Side-chain replacements in a minibinder against a Streptomyces DUF2993 domain-containing protein

Target sequence: MPRLSTTPVSPAPSHRTAEPSPRTESPQGTARTCDISDLKAPDDHEAGRFSAEAWNMKGSRLELHDLVFGGVVTVDTAAGPKRALKFTAAAVTIRDLKMAVPVGPQIQHIDGAPGSTSTIRGDDITMYVESLTGTLSSIENLPAPPVLRLRLTPDTIPEWLYDAVGKLDLKLQLGLDDADIDQAGQTGGKLAIPGIHGYGTPR

Starting binder, 76 residues: RRRYRFPNARSASYRLGRRPDGRLGAVLTVTEDPDEPPEIIPIDPLDIDFEVDDDDVEVDLHNLYDPDLWAELEAQ

A model of the two together, with the target as the first chain:
């Protein structure tokens, strides 16, 4: 199976823990993954305090521009500290946006118009991700065969992403189909939603 | 069910907060004319449906949860 890393899988020394062992024997068509559940997750004091529950964003296509992986961090939430993957980006686009935000006994939905593209723009877009899945459909603005599913959690990430941690000037251009993201929170940026439609449902 | 439509909105923000009784609540803030004060609409999540039909309407996720939201609104 081809590897994204061309040398030892151990990352730069910005992490003081031992290299995690590959955890998952992936089916053909998925990347090799690392178990990072024991990796230290320093407190991210810049995050502030987030809601107790993650909120969800789905899109038929997600594009991440100048994406930088900042490692696993601990964020403060109303339900106590949580581990999250920290990402920064210069811009994010989401086609067919559907957001679902738990609000007590309800789910608040925020949708973009069908076929529309919503955009997060602005300075210092920082996303604190609990889960991200999607089928890789472009990398570095080139089409990719839609055979590689990415699955990112604070416990398990692809080896190539682990190898990128601590390389803060490494900026990625990724396109994902059928994206599904649970976020602990986000700071920075403004989300523009064409034809926004909001509504609530019971939980 | 209450329904709100804003065909001429130029911007909007959607924020979550804590009501004075401790329940979670939501507020939609809509600007149709940039020279006028925005319209602020408290939302009952089970009894509300809103649409903003015009071009790109911005939703500010920076303060998605603001526990002081209602205190700020009432001070205005």
């Amino acid at each position: 199976m081809p590897r994204l890393s061309t040398t030892p899988v151990s990352p730069a020394p910005s992490h003081r823990t031992a290299e995690p062992s590959p955890r998952t024997e992936s089916p053909q068509g998925t990347a090799r993954t690392c178990d990072i559940s024991d990796l230290k997750a320093p407190d991210d004091h810049e995050a502030g305090r987030f809601s107790a529950e993650a909120w969800n964003m789905k899109g038929s296509r997600l594009e991440l521009h100048d994406l930088v992986f900042g490692g696993v961090v601990t964020v403060d939430t109303a339900a106590g500290p949580k581990r999250a993957l920290k990402f920064t980006a210069a811009a994010v686009t989401i086609r067919d946006l559907k957001m679902a935000v738990p609000v007590g006994p309800q789910i608040q939905h925020i949708d973009g118009a069908p076929g529309s593209t919503s955009t997060i723009r602005g300075d210092d877009i920082t996303m604190y991700v609990e889960s991200l899945t999607g089928t890789l459909s472009s990398i570095e603005n080139l089409p990719a065969p839609p055979v590689l599913r990415l699955r990112l959690t604070p416990d398990t990430i692809p080896e190539w992403l682990y190898d990128a941690v601590g390389k803060l000037d490494l900026k990625l251009q990724l396109g994902l189909d059928d994206a599904d993201i649970d976020q602990a929170g986000q700071t920075g940026g403004k989300l523009a939603i064409p034809g926004i439609h909001g509504y609530g449902t019971p939980r | 069910r209450r329904r709100y439509r804003f065909p001429n909105a130029r911007s909007a923000s959607y924020r979550l907060g804590r009501r004075p009784d401790g329940r979670l609540g939501a507020v939609l803030t809509v600007t149709e004319d940039p020279d006028e004060p925005p319209e602020i609409i408290p939302i009952d999540p089970l009894d509300i449906d809103f649409e903003v039909d015009d071009d790109d309407v911005e939703v500010d996720l920076h303060n998605l949860y603001d526990p002081d939201l209602w205190a700020e609104l009432e001070a205005q």

The site lies mostly on the target's strands. In the starting design, binder F50, V52, V57 and V59 pair backbone to backbone with target G198, I196, I193 and L191, respectively. At one end of this stretch, binder L61 rests against target W55, Q186 and L191. Toward the other, binder Y14 meets target Q108 and I110, and binder L46 meets target Q106, T201 and P202.

Every structure and binding verdict here comes from prediction, not measurement. Each mutant is made from, and compared with, the current lead, initially the starting design. All replacements are in the binder.

1. Problem: Is D49E predicted to be beneficial, detrimental or neutral? Solution: Neutral. In a binder loop, D49 lies against target H197 and hydrogen-bonds to it. Glutamate keeps the charge and both interactions, and its longer side chain also reaches target Y199. The added contact brings no clear advantage, so D49 stays.

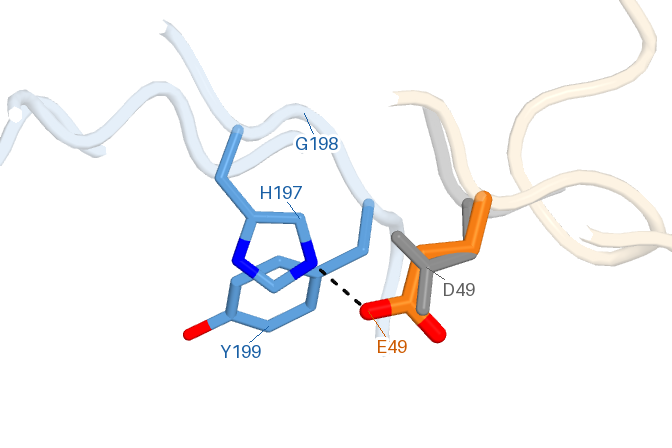
D49E is shown beside target H197, G198 and Y199, with the old side chain gray, the new one orange and target residues blue. In every panel, a dashed line is a polar contact in that particular model; only those that persist from model to model count as bonds in the text.

2. Problem: Is V57A predicted to strengthen or weaken binding? Solution: Neither; predicted binding stays about the same. This binder strand position pairs with target I193 through the backbone and touches target I196. Alanine does both, which may explain why the starting design tolerates the smaller side chain. The current lead keeps valine.

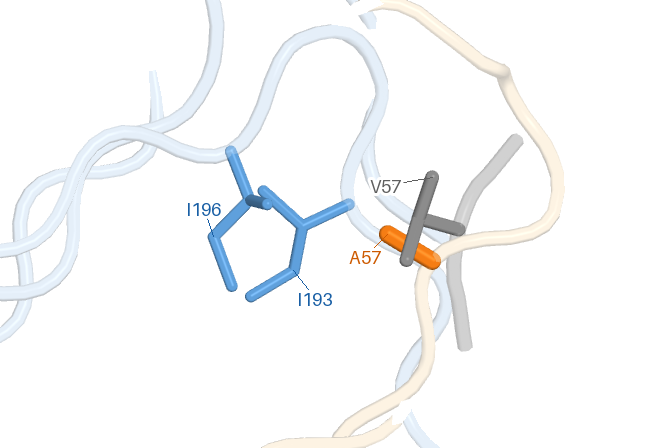
V57A is shown with target I193 and I196.

3. Problem: Is it correct to say that Y65W outperforms the current lead in predicted binding? Solution: Incorrect; the two are on par. Binder Y65, in a loop, only grazes target S51, whereas tryptophan settles against target V103. An indole is a reasonable partner for valine, but the new nonpolar contact yields no evident gain and is not carried forward.

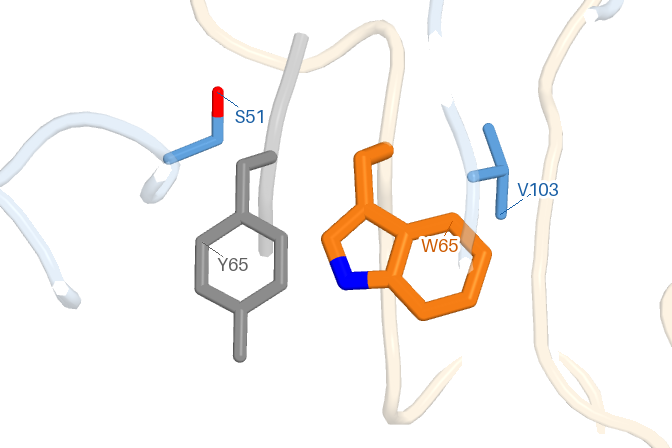
Y65W is shown with target S51 and V103.

4. Problem: Which predicted label fits D56N: beneficial, detrimental or neutral? Solution: Neutral. Binder loop residue D56 leans on target A192 and P194. Asparagine, similar in size but uncharged, makes no lasting target contact. Neither the charge nor that packing seems to contribute much, and the current lead is unchanged.

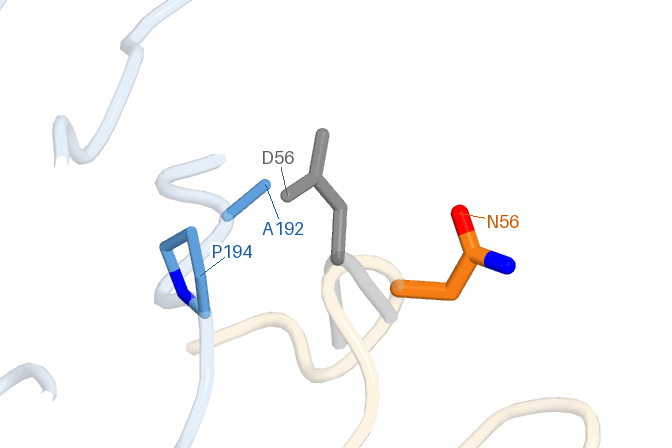
D56N is shown with target A192 and P194.

5. Problem: Is E58F expected to strengthen or weaken binding? Solution: Neither; the prediction is about level. Binder E58 sits on a strand and only brushes target K190 and L191. The phenylalanine mutant cannot be placed reliably, so what its ring does is uncertain. E58 stays.

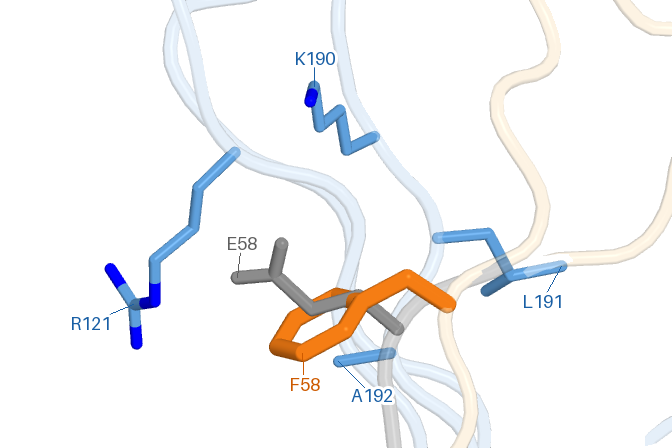
E58F is shown with target R121, K190, L191 and A192.

6. Problem: Does F50H outperform the current lead in predicted binding? Solution: Yes, by a large margin, and it becomes the current lead. Histidine preserves the strand pairing and packing with target G198 but gives up phenylalanine's contact with target I196. Binder Y14 now touches that isoleucine, and binder R1 gains packing and a hydrogen bond with target H197. Meanwhile, binder Y14 and P45 lose their hydrogen bonds to target Q108 and G200, and binder L46 leaves target Q106. A smaller, more polar ring may suit the exposed backbone at a glycine, though no single contact explains the gain.

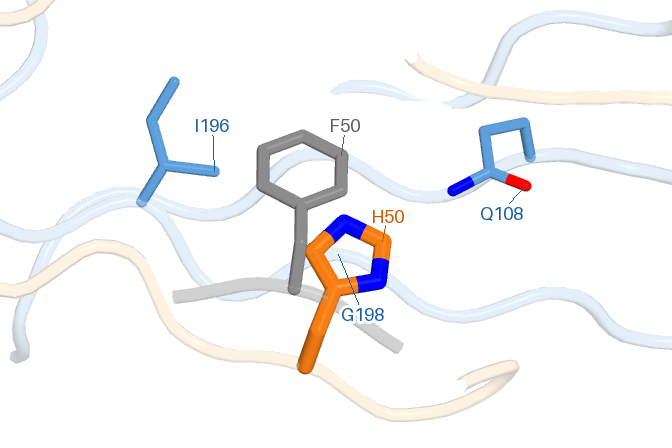
F50H is shown with target Q108, I196 and G198.

7. Problem: Is the computed effect of D55L beneficial, detrimental or neutral? Solution: Beneficial, making F50H+D55L the current lead. In this binder loop, aspartate and leucine alike only skim target I193, P194 and G195. Elsewhere, binder Y14 regains its hydrogen bond to target Q108, the backbone of binder L24 bonds to target Q106, and binder E51 meets target H197. Binder D54 loses a backbone bond to target G195. The benefit appears indirect, perhaps from removing a charge in an acidic loop or changing how that loop sits.

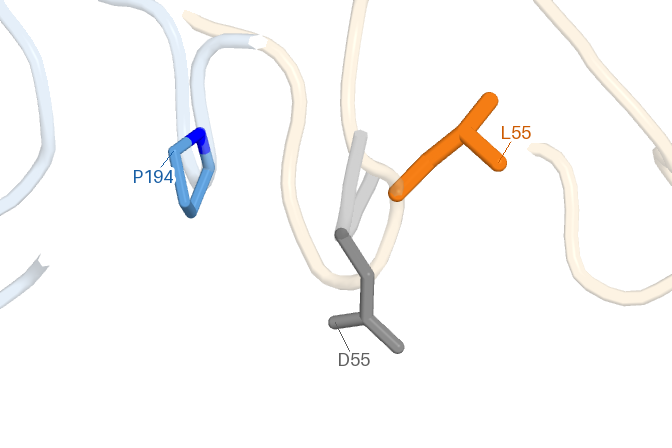
D55L is shown with target P194.

8. Problem: Is Y14W predicted to tighten or loosen binding? Solution: Neither, so tyrosine stays. From its strand, binder Y14 hydrogen-bonds to target Q108 and covers target I110 and I196. Tryptophan touches all three without the hydrogen bond. Binder H62 also trades a bond to the backbone of target Q186 for contact with target T187. The broader ring may make up for the missing hydroxyl.

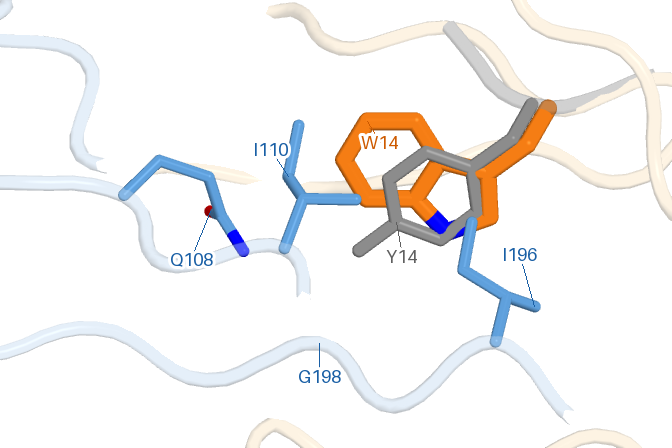
Y14W is shown with target Q108, I110, I196 and G198.

9. Problem: Is it correct that E51W surpasses the current lead in modelled binding? Solution: Incorrect; it falls far behind and is dropped. Binder strand residue E51 rests on target H197, while tryptophan finds no stable partner. Binder R1 also loses its hold on H197, and binder Y14 its bond to target Q108, although binder L46 gains target Y199. The bulky ring probably disturbs a polar arrangement around the target histidine.

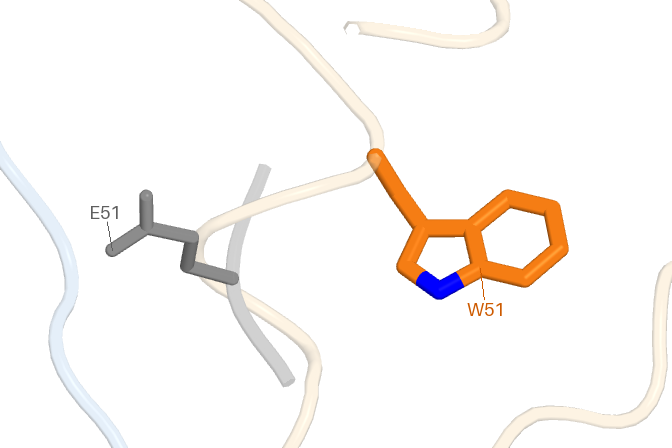
E51W is shown with the old binder laid onto the new pose and no target residue near enough to draw.

10. Problem: Is D60V predicted to be beneficial, detrimental or neutral? Solution: Strongly detrimental, so D60 stays. This binder loop aspartate lies against target K190 and forms a salt bridge with it. Valine cannot pair with the charge and makes no steady contact. Binder H62 loses its bond to target Q186, and binder L64 parts from target I110. New contacts from binder L46 and E58 to target Q106 and K190 do not compensate. Losing the charge pair is a likely cause.

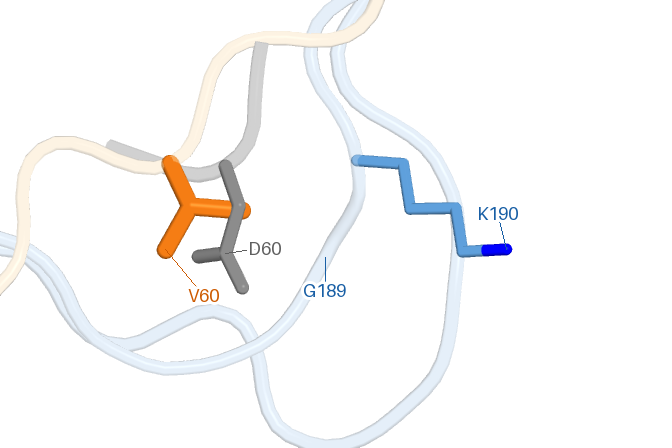
D60V is shown with target G189 and K190.

11. Problem: On the F50H+D55L background, is V57A predicted to strengthen or weaken binding? Solution: Predicted to weaken it, so valine remains. Alanine again keeps the backbone bond to target I193 and the contact with target I196. However, binder Y14 and H62 lose hydrogen bonds to target Q108 and Q186, while binder H50 gains one to target G198. The same replacement is neutral in mutant 2, suggesting that valine's bulk matters more in the rearranged interface.

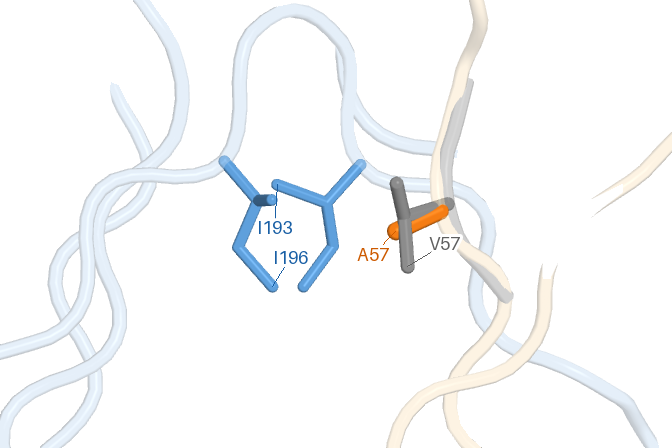
V57A is shown beside target I193 and I196.

12. Problem: Does L61F outperform the current lead in computed binding? Solution: No; they are comparable, and leucine stays. Binder loop residue L61 nestles among target W55, M99, Q186 and L191. Phenylalanine exchanges target M99 for target M57 and I120. Binder D49, H50 and L64 add interactions with target H197, G198 and W55, respectively, while binder H62 loses its bond to target Q186. This largely nonpolar patch seems to accept either hydrophobic shape.

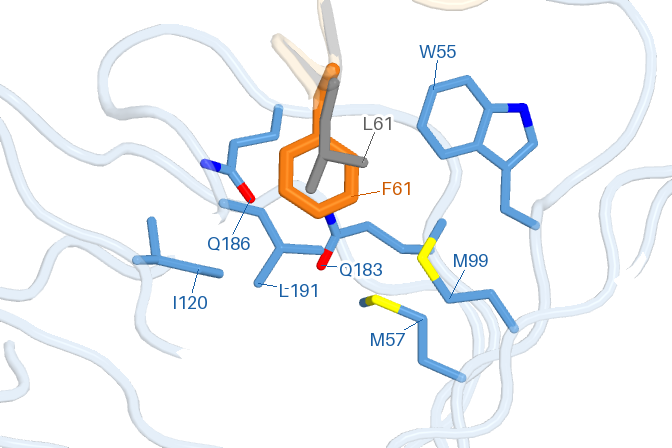
L61F is shown among target W55, M57, M99, I120, Q186 and L191.

13. Problem: Which label does the prediction give D56V: beneficial, detrimental or neutral? Solution: Neutral, and it is not adopted. In the current lead, binder D56 touches target P194, and valine adds target A192. Binder P45 gains packing with target Q108 and Y199 and a backbone bond to target G200, but binder V52 stops packing against target I196. As with D56N, the charge here looks dispensable.

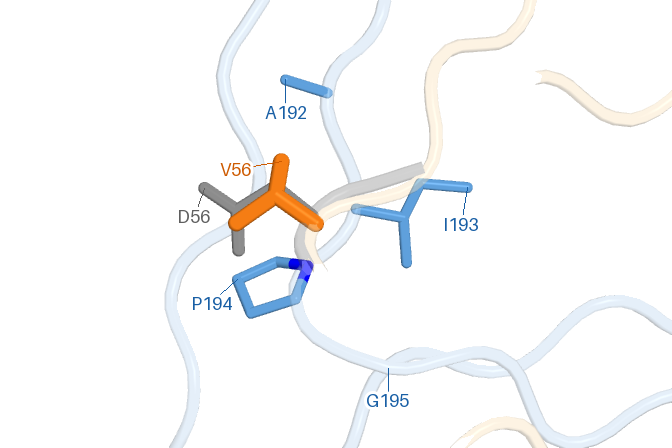
D56V is shown with target A192, I193, P194 and G195.

14. Problem: Is V57D expected to strengthen or weaken binding? Solution: Expected to weaken it greatly, so it is discarded. Binder V57 pairs with target I193 and presses on target I196. The aspartate mutant has no reliable modelled placement, leaving its contacts unknown. Plausibly, a charge is costly beside isoleucine, and aspartate supports a strand less well than valine does.

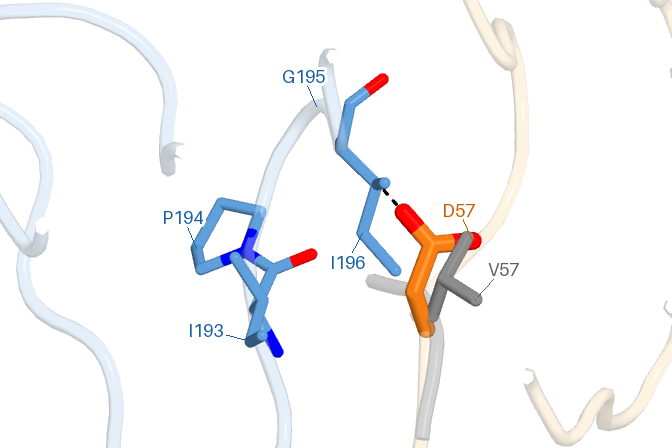
V57D is shown with target I193, P194, G195 and I196.

15. Problem: Is it correct to say that D56Y beats the current lead in predicted binding? Solution: Incorrect; it underperforms and is set aside. Tyrosine keeps target P194 and adds target A192, just as valine does. Yet binder L24 loses its backbone bond to target Q106, and binder E51 leaves target H197. Since asparagine and valine are tolerated, the ring's size may be shifting the binder.

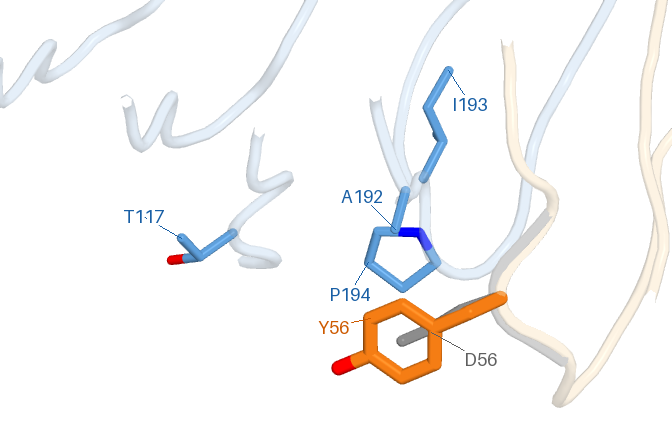
D56Y is shown with target T117, A192, I193 and P194.

16. Problem: Is the modelled effect of R1Q beneficial, detrimental or neutral? Solution: Beneficial, and the replacement joins the current lead. At the binder's N-terminus, arginine touches and hydrogen-bonds to target H197, whereas glutamine has no persistent target contact. Binder D49 now packs against H197, binder H50 adds a hydrogen bond to the backbone of target G198, and binder H62 meets target T187. Removing the long, charged side chain may let other residues settle more favorably.

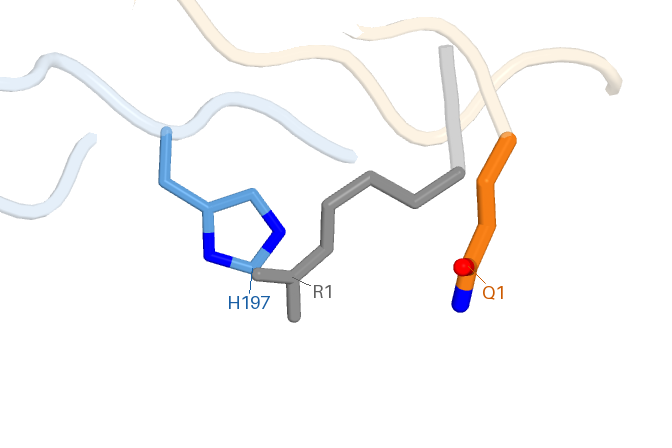
R1Q is shown with target H197.

17. Problem: Is L46D predicted to strengthen or weaken binding? Solution: Predicted to weaken it, so leucine is retained. Binder loop residue L46 lies across target Q106, G200 and T201, and aspartate holds none of these contacts. Binder D49 also loses its packing against target H197, and binder H50 its side-chain bond to target G198. A short carboxylate probably prefers water to the surface that leucine covers.

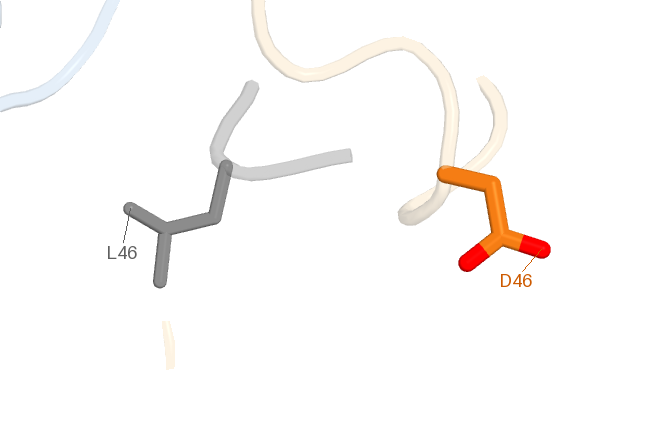
L46D is shown with the old binder overlaid on the new pose and no target residue within drawing range.

The best design overall is R1Q+F50H+D55L. Its interface is modelled with confidence, and its predicted binding is far better than that of the start.

Final sequence: QRRYRFPNARSASYRLGRRPDGRLGAVLTVTEDPDEPPEIIPIDPLDIDHEVDDLDVEVDLHNLYDPDLWAELEAQ

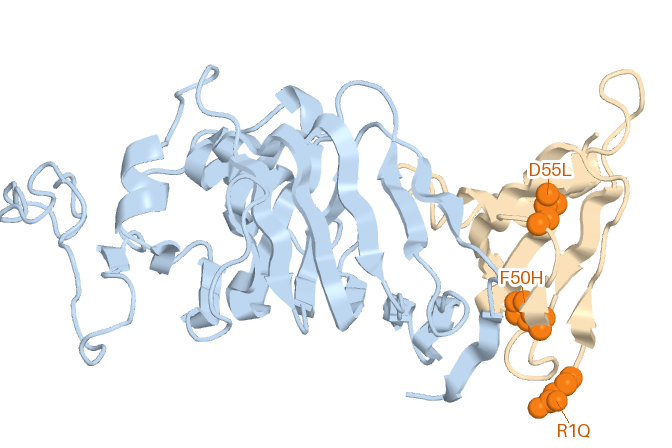
The whole final complex is shown with the target pale blue, the binder pale orange and side chains that differ from the start as orange spheres.

The predictions favor a binder that follows the target's backbone, with binder P45, H50, V52, V57 and V59 hydrogen-bonding to target G200, G198, I196, I193 and L191. Along this line, binder position 50 does much better with histidine than phenylalanine. Position 57 is best left as valine beside target I196: alanine is tolerated only in the starting background, and aspartate is heavily penalized.

Around that pairing, the models favor leucine at binder 46, an aromatic ring at binder 14 over target I110 and I196, and leucine or phenylalanine at binder 61 against target W55 and L191. They also favor keeping the acids at binder 51 and 60, next to target H197 and K190. At the margins, leucine at binder 55 and glutamine at binder 1 are preferred despite little direct contact.

The replacements to avoid, by prediction, are aspartate at binder 46 or 57, tryptophan at 51, valine at 60 and tyrosine at 56. Extra contact alone is a poor guide, since several mutants add some with no predicted gain.